The target is protein CbbY from Cereibacter sphaeroides.

Target sequence: MIEAILFDVDGTLAETEELHRRAFNETFAALGVDWFWDREEYRELLTTTGGKERIARFLRHQKGDPAPLPIADIHRAKTERFVALMAEGEIALRPGIADLIAEAKRAGIRLAVATTTSLPNVEALCRACFGHPAREIFDVIAAGDMVAEKKPSPDIYRLALRELDVPPERAVALEDSLNGLRAAKGAGLRCIVSPGFYTRHEEFAGADRLLDSFAELGGLAGLDLTAPVA

Starting minibinder: MSEEKIEELRELIVSLLQMMGFSEKDAKDIVEKDKKKLKKILKEKSEASYRLLVKMFGKEAVEEYLN

This is the structural model for those sequences.
Amino acid sequence: MIEAILFDVDGTLAETEELHRRAFNETFAALGVDWFWDREEYRELLTTTGGKERIARFLRHQKGDPAPLPIADIHRAKTERFVALMAEGEIALRPGIADLIAEAKRAGIRLAVATTTSLPNVEALCRACFGHPAREIFDVIAAGDMVAEKKPSPDIYRLALRELDVPPERAVALEDSLNGLRAAKGAGLRCIVSPGFYTRHEEFAGADRLLDSFAELGGLAGLDLTAPVA
Amino acid sequence: MSEEKIEELRELIVSLLQMMGFSEKDAKDIVEKDKKKLKKILKEKSEASYRLLVKMFGKEAVEEYLN
């Protein structure tokens, strides 16, 4: 019997990096520069941690207009646009996530987040998508700088499991990426993968299920990977 | 507004301030100790944050908290 579900956030709960990319591009347009980050370029920029650092990396290689403002000011404008997009309802949970969370709560199954993103980002996302603070949705939030090593290190998942007080064989992880799959498997978790926009090209050897969408999960029954098919 | 809802409002404001670049300590200090500065930030420097708060909690509640 599954006692807990552990969720990755970015790409898993919602396509948050798409909203960030949109916020960057809309900010660039508002500043009057000819910069535009398509998905392919943004995927490469995502290998650099941090929004300001991504702008700096882009500027070192860019062939277009010079920066109209200091990098910190461009990033502040982008952050303002990102929050505005959330207020306008431009972020939604991936299909199947809301229903699974609601079903799990009715069944008394505990919920956790295990994410490389910051706690403030988790809070903002939960308010935008659920209308509630993260602690009302999730029993445990293991975020960002609570561990020294990020995924594919299993440390964030091990932290979440310790806080839940649930053995890994009684829990399941949901992920969108190979690094997340490796982290979950390294913590002894079974892991169901549904790739997001930026991870579709990855190979997910070792996934306990690989889905095009979490809507295909089949509810809580789809988490019982040892149950016979009726 | 209930005490629980006031706490939720404060927590989201701390998160939004951190997204603007404030440290966790400075964000908490502003929310706990300097409502005048908080009001200025939300009304003059981040309309988007104010709009998100209004969406989540309603305009009357947000204005009551800030005043």
């Amino acid at each position: 019997m599954i006692e807990a579900i552990l969720f990755d956030v970015d790409g898993t709960l919602a396509e948050t990096e798409e909203l960030h990319r949109r916020a960057f591009n809309e900010t660039f347009a508002a500043l009057g520069v000819d910069w535009f980050w398509d998905r392919e370029e943004y995927r490469e920029l995502l290998t650099t941690t941090g929004g300001k650092e991504r702008i700096a990396r882009f500027l070192r290689h860019q062939k277009g207009d010079p920066a109209p403002l200091p990098i910190a000011d461009i990033h502040r404008a982008k952050t303002e646009r990102f929050v505005a997009l959330m207020a306008e309802g431009e972020i939604a949970l991936r299909p199947g996530i809301a229903d699974l969370i609601a079903e799990a709560k009715r069944a008394g199954i505990r919920l956790a987040v295990a994410t490389t993103t910051s706690l403030p980002n988790v809070e903002a996302l939960c308010r935008a998508c659920f209308g509630h603070p993260a602690r009302e949705i999730f029993d445990v939030i293991a975020a960002g700088d609570m561990v020294a090593e990020k995924k594919p290190s299993p440390d964030i998942y091990r932290l979440a499991l310790r806080e839940l007080d649930v053995p890994p064989e009684r829990a399941v992880a949901l992920e969108d990426s190979l690094n997340g799959l490796r982290a979950a498997k390294g913590a002894g978790l079974r892991c169901i993968v549904s790739p997001g926009f930026y991870t579709r090209h990855e190979e997910f050897a070792g996934a306990d299920r690989l889905l095009d969408s979490f809507a295909e999960l089949g509810g809580l029954a789809g988490l019982d990977l040892t149950a016979p098919v009726a | 507004m209930s005490e629980e809802k006031i706490e939720e409002l404060r927590e989201l404001i701390v998160s939004l301030l951190q997204m603007m670049g404030f440290s966790e300590k400075d964000a908490k200090d502003i929310v706990e100790k300097d409502k005048k500065k908080l009001k200025k930030i939300l009304k003059e420097k981040s309309e988007a944050s104010y709009r998100l708060l209004v969406k989540m909690f309603g305009k009357e509640a947000v204005e009551e908290y800030l005043n």

All structures and outcomes here are computed predictions, and none has been tested by experiment.

## Trial 1: S49G

What does S49G do in the binder's fourth helix? It is predicted to be strongly deleterious, so the starting design remains the parent, the best design so far. S49 only grazes the target's V83, yet with glycine the binder cannot be placed reliably on the target. So faint a contact hardly explains this, but glycine's flexibility may unsettle the helix.

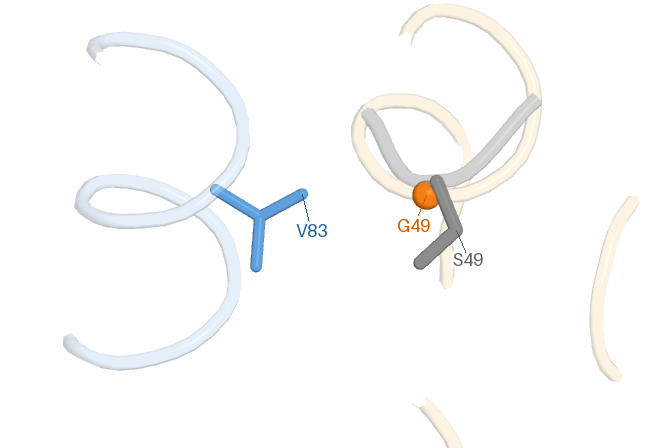
S49G beside target V83, with the old side chain in gray, the new one in orange and target residues in blue. Throughout, dashed lines are the polar contacts of just the one model drawn; some don't hold up in repeat predictions, and the text doesn't count them.

## Trial 2: E47P

How does E47P fare at the start of the same helix? The prediction is neutral, and the parent stays. Proline trades a backbone hydrogen bond to target E80 for packing against it. Elsewhere, binder M56 gains contact with target G131, while binder R51 loses its salt bridge to target E88. These changes may roughly cancel.

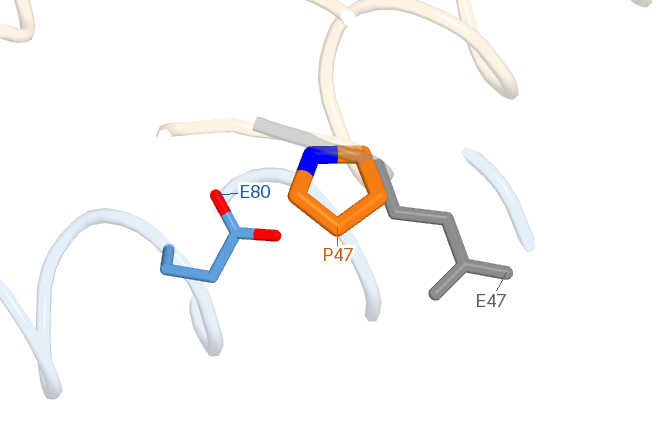
E47P with target E80.

## Trial 3: M20F

What about an aromatic ring in the first helix, through M20F? This mutation is predicted to be strongly beneficial and gives a new parent. Methionine merely brushes target R76, whereas phenylalanine rests against T79, E80 and V83. Its broad, rigid ring probably covers a patch of target helix that methionine leaves open.

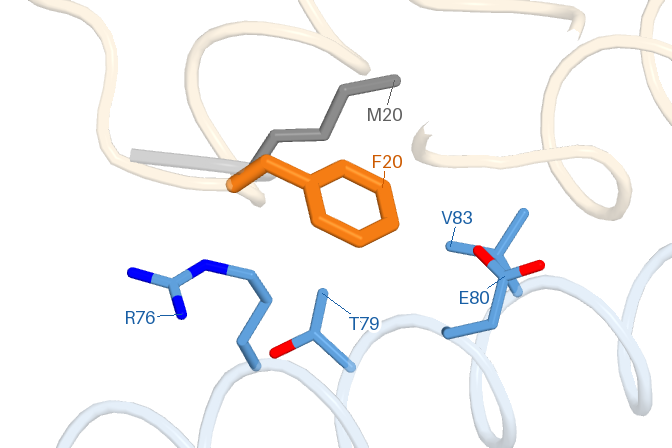
M20F among target R76, T79, E80 and V83.

## Trial 4: L42I

Does L42I, in the third helix, change anything? It is predicted to be neutral and is not kept. Neither side chain has a lasting contact with the target, which may explain the indifference. Farther off, binder F57 meets target R127, and binder R51 nears the similarly charged target R81.

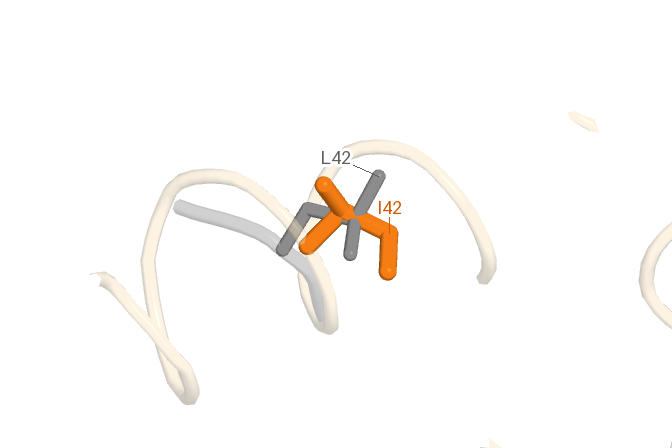
L42I, with no target residue near enough to draw.

## Trial 5: M19I

What follows from M19I in the first helix? The predicted effect is beneficial, and I19 joins the parent. Packing at this position moves from target F82 to P120, while binder L52 loses contact with target V83. The shorter, branched isoleucine may fit the proline ring with less flexibility to give up.

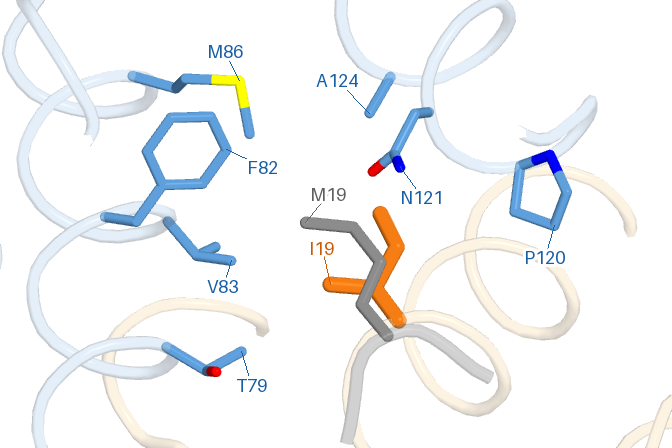
M19I with nearby target residues, including F82, P120 and N121.

## Trial 6: S49A

How does alanine compare with serine in S49A? It is predicted to be deleterious, so serine stays. Both residues just skim target V83, and binder L52 regains its packing there, so the contacts do not explain the loss. Since glycine and alanine both lack serine's hydroxyl, that group may matter, perhaps within the binder itself.

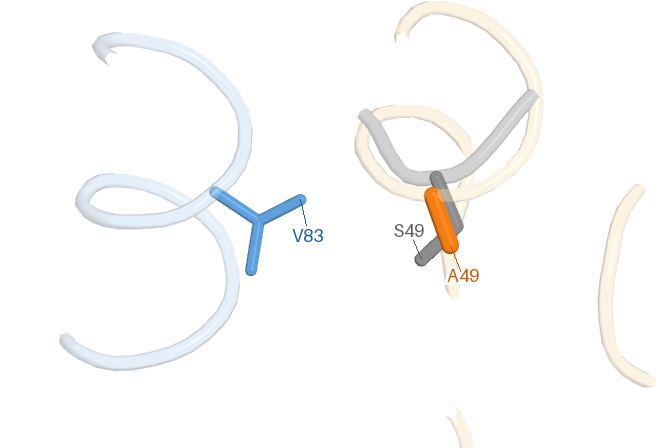
S49A next to target V83.

## Trial 7: A48G

What happens when A48G removes a methyl group from the fourth helix? The mutation is predicted to be deleterious and is dropped. Glycine keeps the backbone hydrogen bond to target E80 but loses alanine's packing against E80, V83 and A84. Binder K55 also lets go of target A87. The methyl seems to help seat this helix.

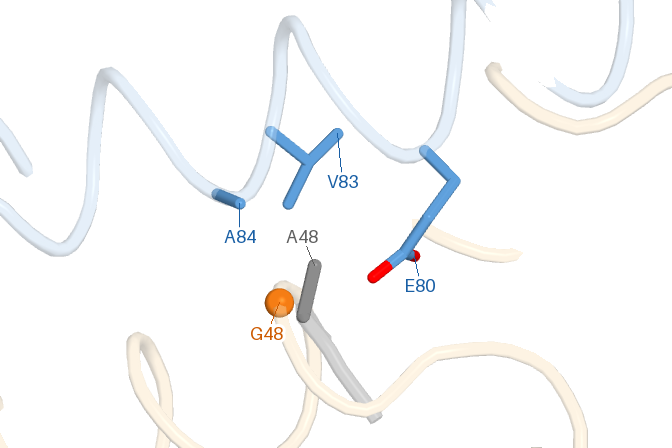
A48G facing target E80, V83 and A84.

## Trial 8: A48Y

And a much larger residue there, with A48Y? The prediction is strongly deleterious, and the parent keeps alanine. Where A48 nestles against the target helix, tyrosine leaves no dependable bound arrangement. Together with the glycine result, this suggests a space that fits a methyl group but cannot hold a ring.

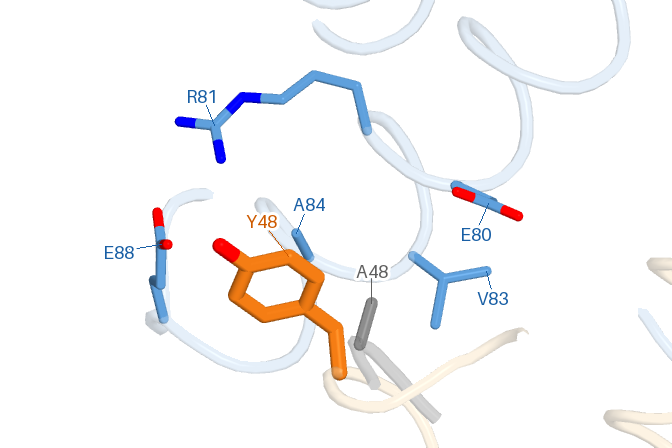
A48Y with target E80, R81, V83, A84 and E88.

## Trial 9: F20S

What does the small, polar side chain of F20S do? It is predicted to be strongly deleterious, so F20 remains. The ring's packing against target T79, E80 and V83 shrinks to a glancing touch on T79, and binder S46 loses its hydrogen bond to target E80. A new salt bridge from binder E11 to target R127 apparently cannot make up for the uncovered surface.

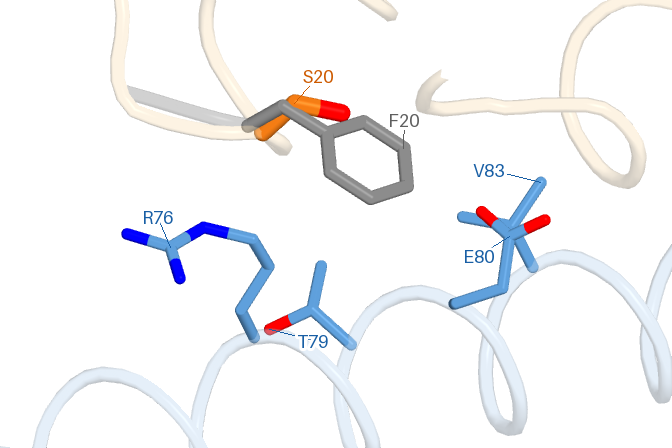
F20S among target R76, T79, E80 and V83.

## Trial 10: S46T

Does S46T matter, in the loop before the fourth helix? It is predicted to be beneficial and is carried forward. Serine and threonine both hydrogen-bond to target E80, so the contacts offer no explanation. One possibility is that threonine's extra methyl steadies the loop.

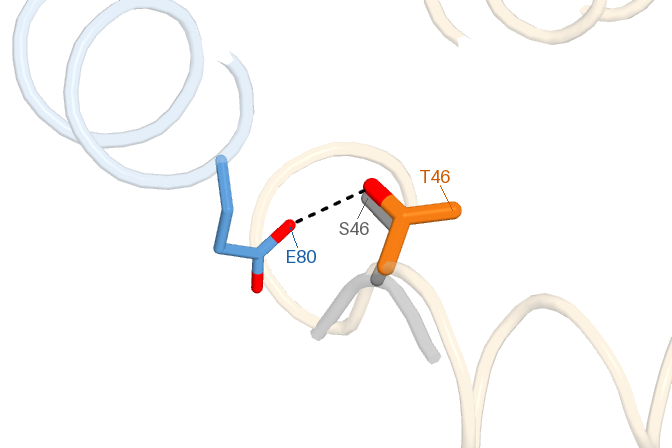
S46T beside target E80.

## Trial 11: K45Q

What comes of removing a positive charge from the third helix with K45Q? The predicted effect is neutral, leaving the parent unchanged. Lysine and glutamine each make only marginal contact with target E80, so the charge probably contributes little.

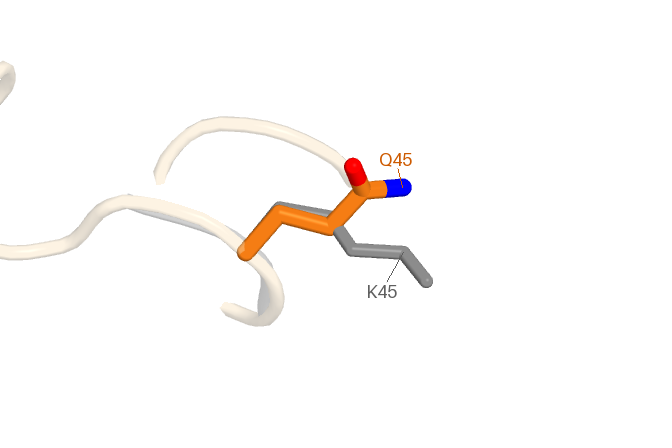
K45Q, with no target residue close enough to appear.

## Trial 12: E11F

How does E11F, an exchange of charge for a ring in the first helix, turn out? It is predicted to be neutral and is not adopted. A salt bridge to target R135 gives way to packing against target E123. Meanwhile, binder L16 meets target V83, and binder E47 approaches the like charge of target E80. Gains and losses appear to balance.

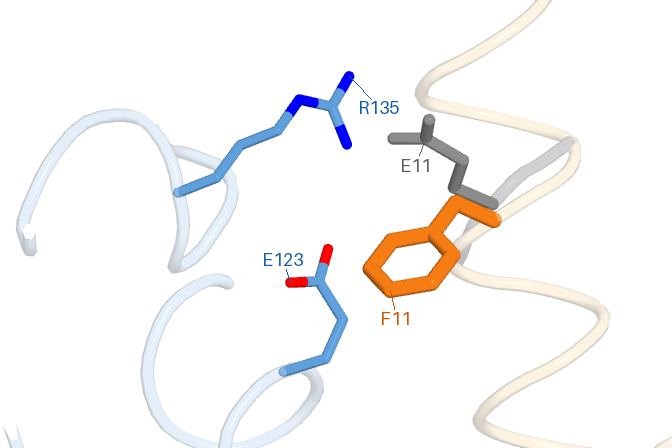
E11F with target E123 and R135.

## Trial 13: M56W

What does M56W bring to the fourth helix? The mutation is predicted to be deleterious, and methionine stays. M56 lies against target R127. Tryptophan keeps that contact, hydrogen-bonds to the R127 backbone and reaches target A128 and G131, while binder K45 engages target R76. These added contacts do not account for the outcome, though fitting in the bulky ring may carry a cost.

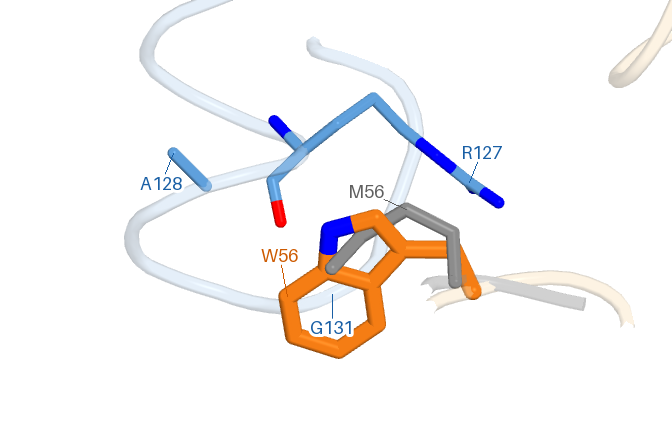
M56W against target R127, A128 and G131.

## Trial 14: E8K

What if E8K reverses a charge in the first helix? This is predicted to be deleterious, so the parent keeps E8. Glutamate forms a salt bridge with target R127 but sits near the negative target E136. Lysine pairs with E136 instead, holding R127 through a backbone hydrogen bond, and both residues lean on target P133. Binder E11 takes up a bridge to R127, but binder F57 loses its packing there. The original arrangement around R127 may be worth more than relieving the repulsion.

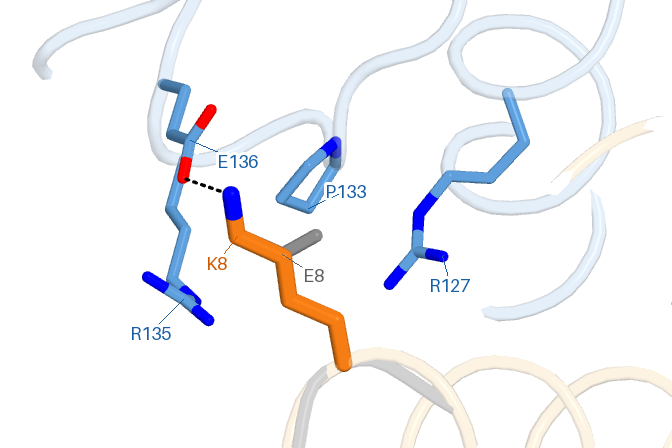
E8K with target R127, P133, R135 and E136.

## What CbbY wants from a binder

The best design overall comes from trial 10 and carries M19I, M20F and S46T. Together they are predicted to be strongly beneficial relative to the start, and the interface is modelled with confidence.

Final sequence: MSEEKIEELRELIVSLLQIFGFSEKDAKDIVEKDKKKLKKILKEKTEASYRLLVKMFGKEAVEEYLN

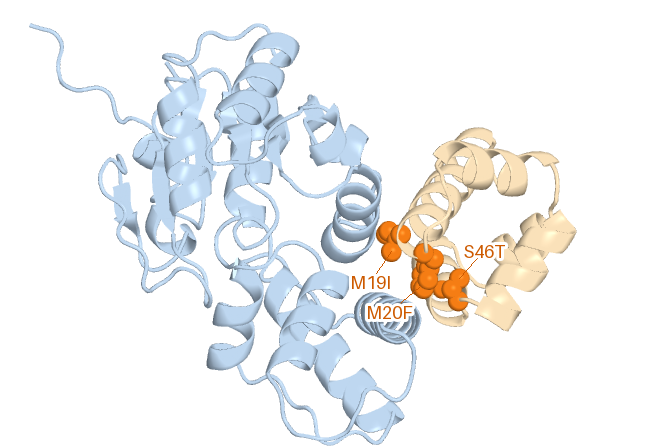
The final complex, with the target in pale blue, the binder in pale orange and the side chains from M19I, M20F and S46T as orange spheres.

The predictions favor a close fit to the target helix bearing T79, E80, V83 and A84. On the binder, that means phenylalanine at 20, a small alanine at 48, serine at 49 and threonine at 46 to hydrogen-bond with target E80. Binder R51, L52 and K55 extend the contact toward target A87 and E88. Against target P120, isoleucine is preferred to methionine at binder position 19, while around target R127 the predictions favor keeping binder E8 and M56.

Binder positions 11, 42, 45 and 47 each tolerate the one substitution tried. The changes the predictions disfavor are glycine or tyrosine at 48, glycine or alanine at 49, serine at 20, tryptophan at 56 and lysine at 8. As the last two show, adding contacts or easing a charge clash does not guarantee a better predicted binder.